Substitutions in a nanobody against a Staphylococcus phage envelope protein

A histidine on a loop of this Staphylococcus phage envelope protein meets tyrosine and serine side chains of a nanobody, offering a ring that can both pack and form hydrogen bonds. The structures described here are computed, and every effect on binding is a prediction drawn from them, not a measurement.

Target sequence: MKFTKFNLKQALNSEVSTADFPETLKKIRECSVAKYVYDVKKGIYTFTNQDGDEIHIEGNSTSIIIPRHVDKTAFNEVLQASRAGEFTFDEFCNRAASFGIASWLVDLIHFNTTYFSKSGDVVKIVEIPKN

Starting nanobody, numbered sequentially along the chain: QVQLVESGGGLVQAGDSLTLSCAASGRTSSIHYMGWFRQHPGKEREFVASISTGTGKTYYADSVKGRFTISRDDVKNMVYLQMNSLKPEDTAVYYCAALVVSFDDGGLKPRNYWGQGTQVTVSS

The predicted pose of the binder on its target:
Amino acid sequence: MKFTKFNLKQALNSEVSTADFPETLKKIRECSVAKYVYDVKKGIYTFTNQDGDEIHIEGNSTSIIIPRHVDKTAFNEVLQASRAGEFTFDEFCNRAASFGIASWLVDLIHFNTTYFSKSGDVVKIVEIPKN
Amino acid sequence: QVQLVESGGGLVQAGDSLTLSCAASGRTSSIHYMGWFRQHPGKEREFVASISTGTGKTYYADSVKGRFTISRDDVKNMVYLQMNSLKPEDTAVYYCAALVVSFDDGGLKPRNYWGQGTQVTVSS
């Protein structure tokens, strides 16, 4: 599929719960995405292809004030619940924000997600199953 | 803010070996991955190999796995690609790449930096 805003919105709109994340990522990768960042405060996706072209897509911003201190134990519990499908994407973002997560980088070359604090520190790296 | 300089390309015969080198300079502390991509004539760049600067984990495209080995010298900010059992289909311009993840007032900014490329030609 082509690297276009329309195709990426279609991929994102197919997600019902956070349990759908692996299938959503497959659809995003099929749009020629190499990586993307989600900014929790702004509610913005920034998708990048291998040529460095960028597409910005707006989600829902959060009113949560992201603490500088990261509660990694609580965030790990949020991740486990997310995999079990307990959240919508917006609910996950709000929970992650409340525990100090400000953004994440989804890397579709290396098949992982890196979660970052408000100060830009790596909090956690999670593997994505390769299809 | 990051400069990458490749070396080691050239013309070789099928079955030969080559080592590519890449030196990184500038703001190298924010580099998350260093590696190699290649571009065949008329094709998009494709991933070849990379190494995580944080964990040392290595990654390979299926087409090169078992033949190519990536390694890194953290002190010198060098990455090496040992290419063994070269085939004519390995003919390409090889680009050193660094994924830099920076943070500023606009948030998290992942950016790839590229070298100028080095030609590898494998004749049959």

The histidine is target H110. Binder Y33, S50 and Y59 lie against it, with hydrogen bonds from S50 to the histidine and from Y33 to target N112. On the target's strands, F116 meets binder H32, V101 and L108, while E127 forms a salt bridge with binder K57. Each mutant is made from the parent sequence, meaning the best design so far, and substitutions always refer to the binder.

Per the model, binding after F103->T and P110->E moves sharply downward. In the parent's CDR3, F103 rests on target S119 and G120, and P110 on target K35, V37 and L105. The mutant cannot be placed reliably on the target. Both substitutions trade nonpolar surface for polar groups, and either could be responsible.

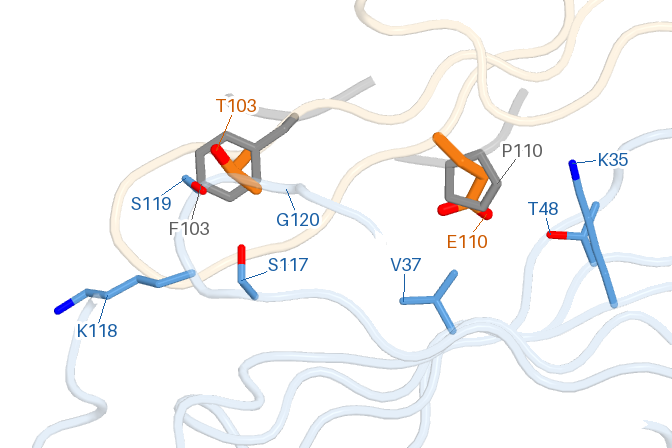
P110->E and F103->T, with old side chains in gray, new ones in orange, and target residues including K35, V37, S119 and G120 in blue. Only one of the repeated predictions is pictured each time, with dashes for its possible hydrogen bonds; the discussion ignores those that don't recur across predictions.

Relative to the parent sequence, Y59->G is predicted to bind far worse. Glycine removes the entire CDR2 side chain that leans on target H110, and no dependable binding arrangement emerges. Lost packing is a likely cause, although glycine may also loosen the backbone.

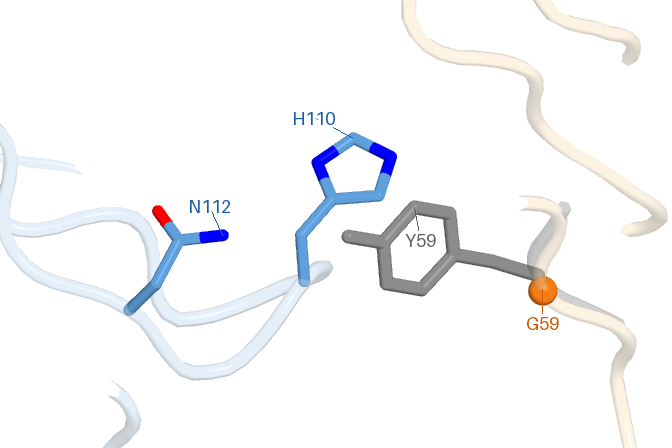
Y59->G laid onto the parent's pose, beside target H110 and N112.

The binder carrying Y33->M and Y59->F shows a large predicted loss of affinity. Both tyrosines flank target H110 in the parent. Methionine gives up a ring and the hydroxyl that can bond to target N112, while phenylalanine gives up only a hydroxyl. The new contacts are uncertain, and the two effects cannot be separated.

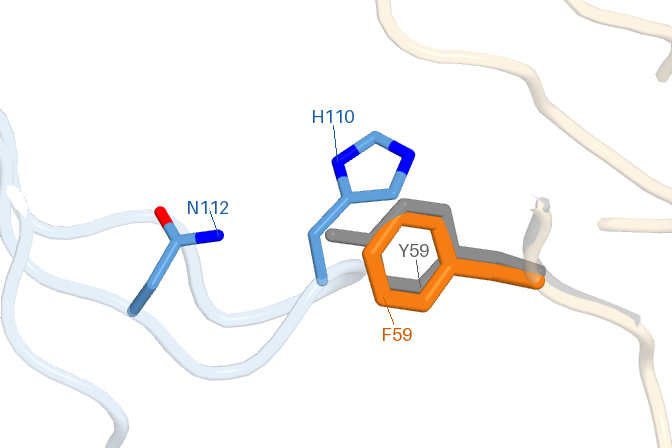
Y59->F laid onto the parent's pose, near target H110 and N112.

Combining F103->H with L108->A is expected to leave the binder much less able to bind. Binder L108 spans target V37, S103 and F116, which alanine is probably too short to do, and histidine brings a more polar ring to the position facing target S119 and G120. No trustworthy complex is available to distinguish these explanations, and the starting sequence remains the parent.

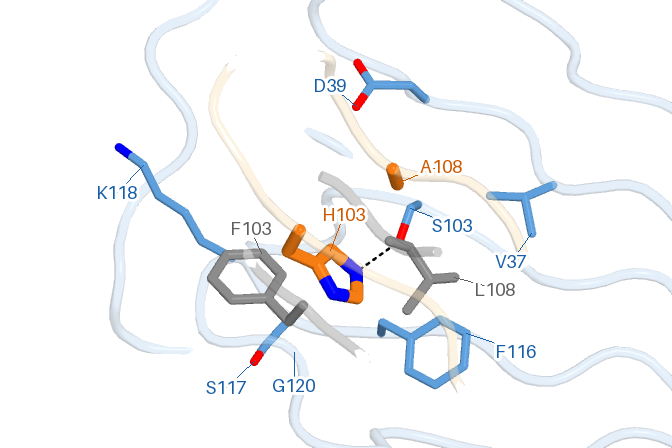
L108->A and F103->H, with target residues including V37, S103, F116 and G120.

Should the binder carry F103->L and G107->V, its affinity is expected to rise. L103 keeps the contacts that phenylalanine makes with target S119 and G120, perhaps fitting this loop more comfortably as a smaller, flexible nonpolar group. Binder G107 only grazes target D39, and V107 only grazes D39 and K42. This mutant alone cannot assign the credit, and both substitutions enter the parent sequence.

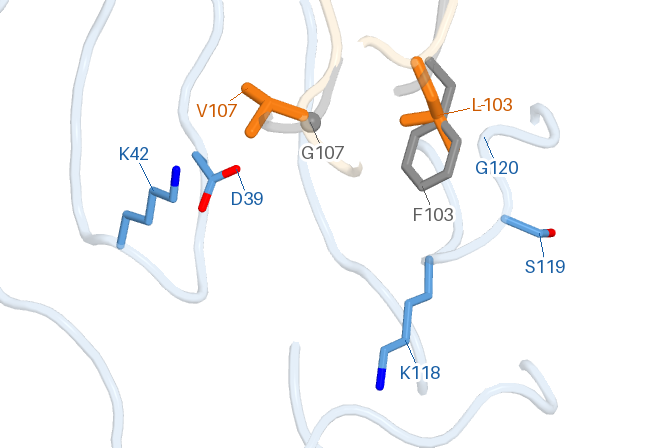
F103->L and G107->V, with target D39, K42, K118, S119 and G120.

Modelled binding after P110->A moves upward relative to the new parent. Alanine still sits against target K35 and L105 but lacks proline's contact with V37, so added packing does not explain the gain. Opening the proline ring may let CDR3 settle more easily while keeping the position small and nonpolar, unlike the earlier glutamate. A110 is carried forward.

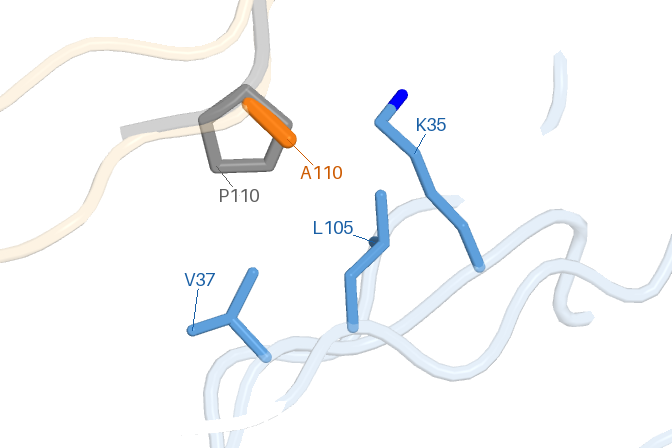
P110->A beside target K35, V37 and L105.

Relative to that parent, G54->V is predicted to bind better. The CDR2 glycine has no consistent contact with the target, whereas valine just reaches target I125. The two nonpolar side chains suit each other, though so light a touch may not account for the whole gain. V54 joins the parent sequence.

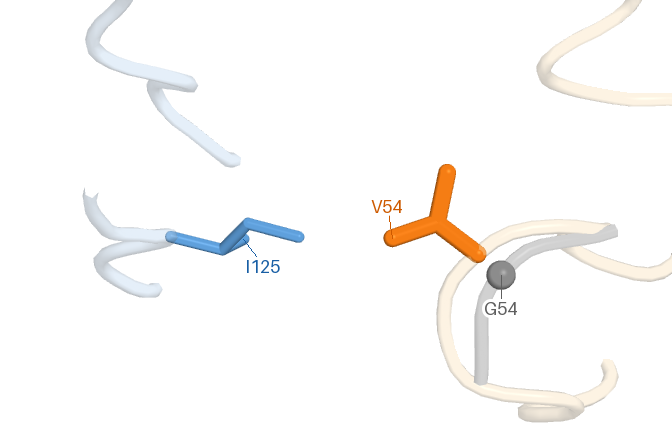
G54->V beside target I125.

With S50->T and L108->P, the binder shows a large computed loss of affinity. In the parent, S50 packs against and hydrogen-bonds to target H110, and L108 covers target V37 and F116. The mutant's placement is unresolved. Threonine's extra methyl group could crowd the histidine, or proline could distort CDR3 while removing leucine's reach. Neither is kept.

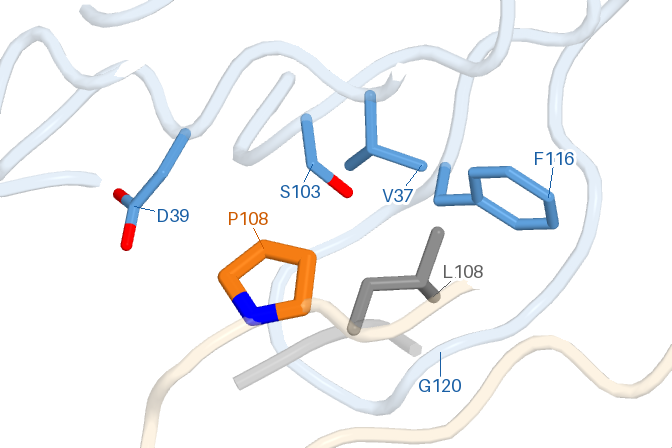
L108->P, with target V37, D39, S103, F116 and G120.

The L108->Y mutant is predicted to be much less able to bind. Tyrosine leaves target V37 and F116 to lie against D39, A102 and S103, making a backbone hydrogen bond with D39 and another bond to the backbone of target K118. Elsewhere, binder H32 shifts from target F116 to T114, binder V54 meets target V122, and binder R45 loses its backbone hydrogen bond with target Q50. The new contacts apparently cannot replace leucine's fit on the nonpolar patch, so L108 stays.

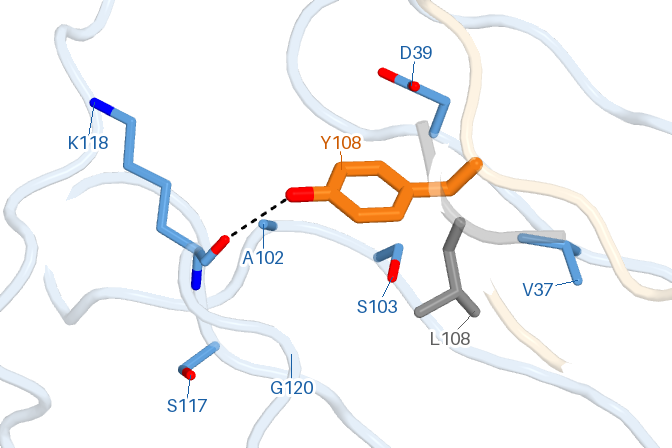
L108->Y among target residues including V37, D39, A102, S103 and K118.

If the binder takes V54->W, its affinity is expected to fall. Tryptophan exchanges valine's light touch on target I125 for packing against target F116 and V122, but binder H32 loses its own contact with F116. The large ring may be displacing a neighbor, a reminder to look beyond the substituted residue. The parent keeps valine.

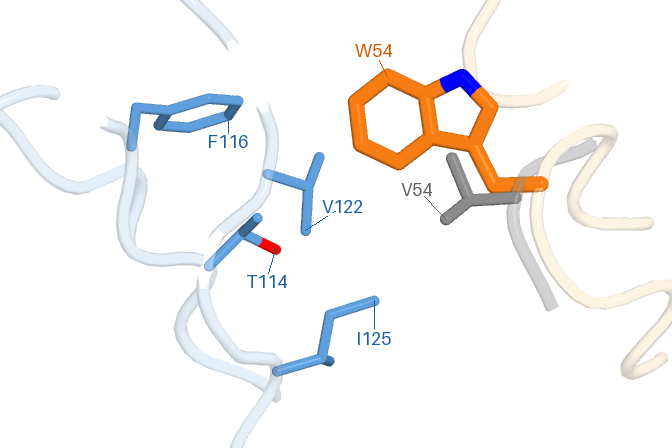
V54->W, with target T114, F116, V122 and I125.

Per the model, V101->Y sends binding steeply downward. Tyrosine retains valine's contact with target F116 and adds target L105. However, binder H32 again parts from F116, and the bond between binder R45 and target Q50 disappears. A compact side chain at this CDR3 position seems to leave room for the rest of the interface to close, and V101 is retained.

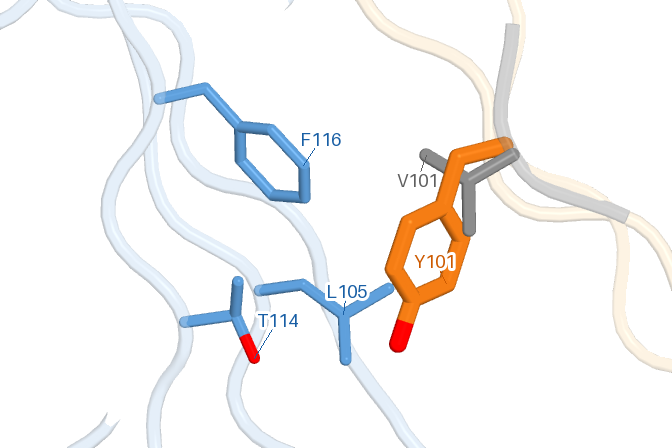
V101->Y, with target L105, T114 and F116.

Compared with the parent sequence, L103->Y is predicted to bind worse. Like leucine, tyrosine contacts target S119 and G120, and it also packs against target K118 and hydrogen-bonds to its backbone. Binder L108 even regains target S103. These contacts do not explain the decline, though it agrees with the earlier gain when leucine replaced an aromatic ring here. L103 stays.

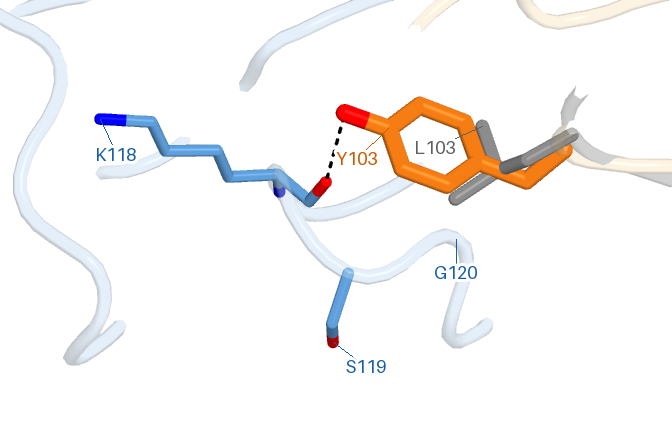
L103->Y beside target K118, S119 and G120.

The binder carrying L108->D shows a severe loss of predicted affinity. Aspartate gives up leucine's packing on target V37 and F116 and merely brushes target V37, D39 and T46. Binder V107 picks up target F116 and a backbone hydrogen bond with target S103, while binder L103 comes away from target S119 and G120. A negative charge beside a nonpolar patch and another aspartate plausibly forces this rearrangement, and the mutant is dropped.

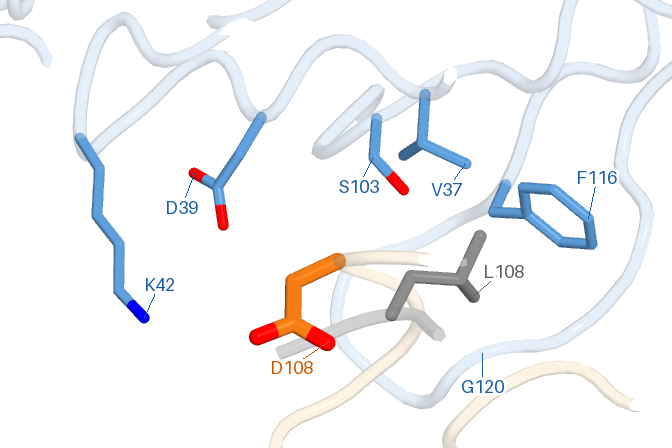
L108->D, with target residues including V37, D39, S103 and F116.

Together, T55->R and Y59->R are expected to leave the binder far less able to bind. R55 lies against target I125, which threonine only skims. R59 keeps tyrosine's contact with target H110 and adds F111, but brings a positive charge near target K130, and binder H32 loses target F116. Repulsion may contribute, although neither substitution is tested alone. The parent is unchanged.

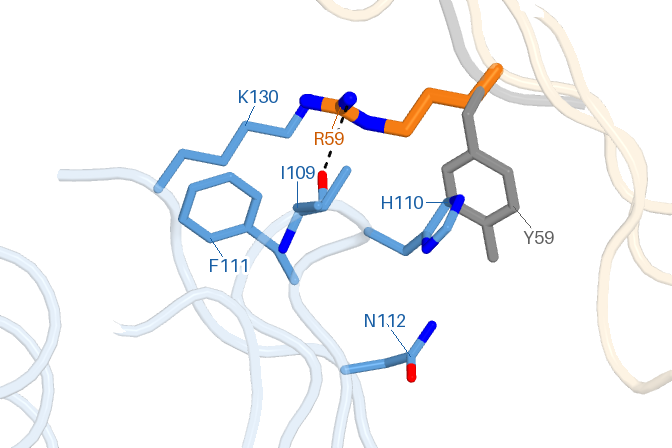
Y59->R, with target I109, H110, F111, N112 and K130.

Should the binder carry Y33->F, its affinity is predicted to fall. The CDR1 ring still rests on target H110, but without the hydroxyl the hydrogen bond to target N112 is gone. Binder K65 also moves away from the like charge of target K130, which should if anything help. The missing bond is therefore the likeliest cause, and tyrosine is kept.

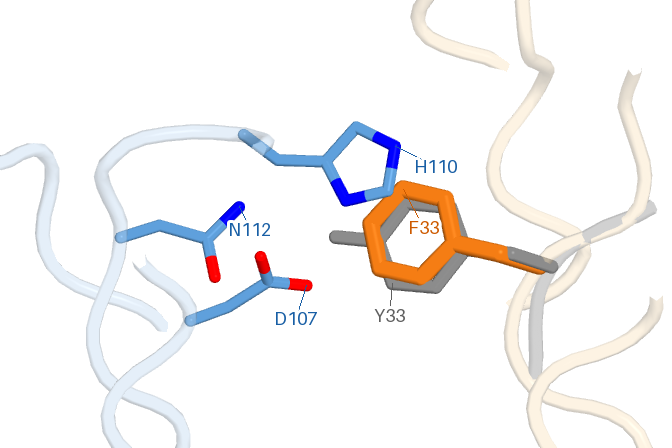
Y33->F, with target D107, H110 and N112.

Computed binding after Y33->N moves far downward from the parent. Asparagine makes only glancing contact with target D107 and H110, losing both the ring packing and the bond to N112. The disturbance spreads: binder H32 trades target F116 for T114, binder A110 leaves target L105, and binder V54 settles onto target V122 and I125. Set beside the milder loss with phenylalanine, this suggests that the ring and hydroxyl each contribute. Y33 again stays.

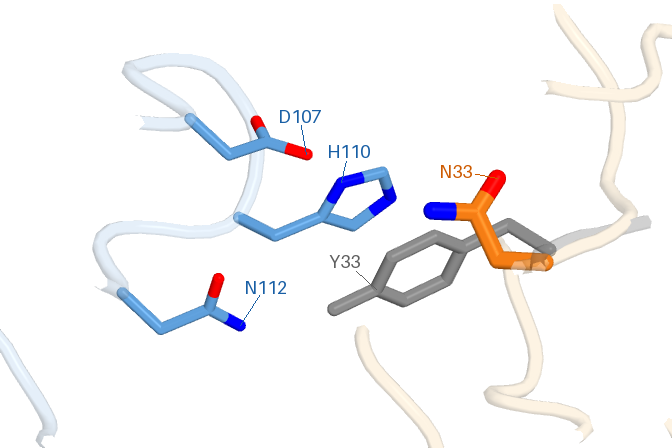
Y33->N, with target D107, H110 and N112.

Relative to the parent sequence, V107->G is expected to bind about the same. Valine lightly touches target D39 and K42, and the restored glycine only D39. Binder G106 recovers a backbone hydrogen bond with target K42, while binder L103 loses target G120. Since this reversal has little effect, F103->L is the likelier source of the earlier joint gain, although the surrounding sequence has since changed. The parent keeps V107.

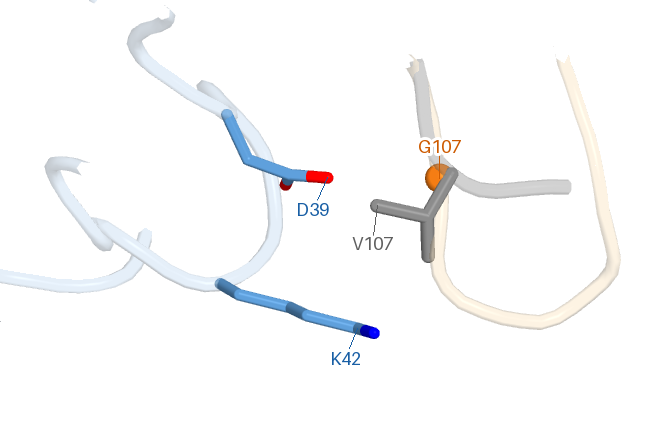
V107->G beside target D39 and K42.

The best design overall carries G54->V, F103->L, G107->V and P110->A. It is predicted to bind far better than the starting nanobody, and its interface is modelled with confidence.

Final sequence: QVQLVESGGGLVQAGDSLTLSCAASGRTSSIHYMGWFRQHPGKEREFVASISTVTGKTYYADSVKGRFTISRDDVKNMVYLQMNSLKPEDTAVYYCAALVVSLDDGVLKARNYWGQGTQVTVSS

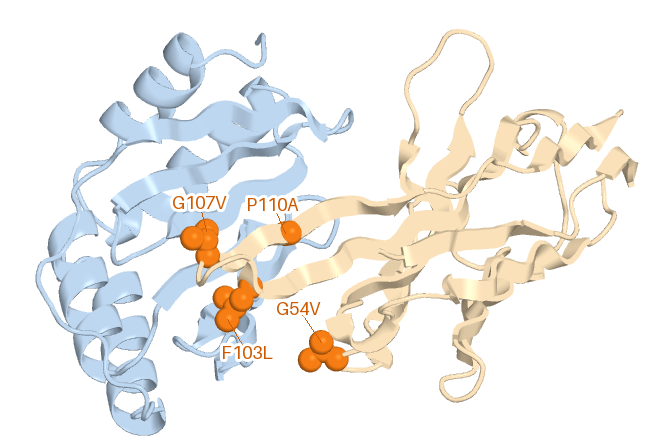
The final complex, with the target in pale blue, the binder in pale orange, and side chains that differ from the start as orange spheres.

The predictions favor a binder that holds both the target's H110 loop and the nonpolar strand surface around V37, L105 and F116. At the histidine, they favor tyrosine at binder position 33, with a ring for packing and a hydroxyl for target N112, supported by binder Y59 and the small hydrogen-bonding S50. On the strands, they favor aliphatic binder side chains of modest size: leucine at 108, valine at 101 and alanine at 110. Leucine at 103 suits the target's S119 and G120, valine at 54 suits the edge near target I125, and position 107 accepts valine or glycine. Binder F47 on target I109, binder L99 on target K35 and the salt bridge from binder K57 to target E127 persist, but their contributions are untested.

The predictions disfavor stripping the ring from binder position 33 or 59, putting charge at 108, and placing large aromatic groups at 54, 101, 103 or 108. Positive charge near target K130 is also suspect, as is any substitution that separates binder H32 from target F116. On this surface, side chains that preserve their neighbors' packing are expected to serve better than larger ones that add contacts of their own.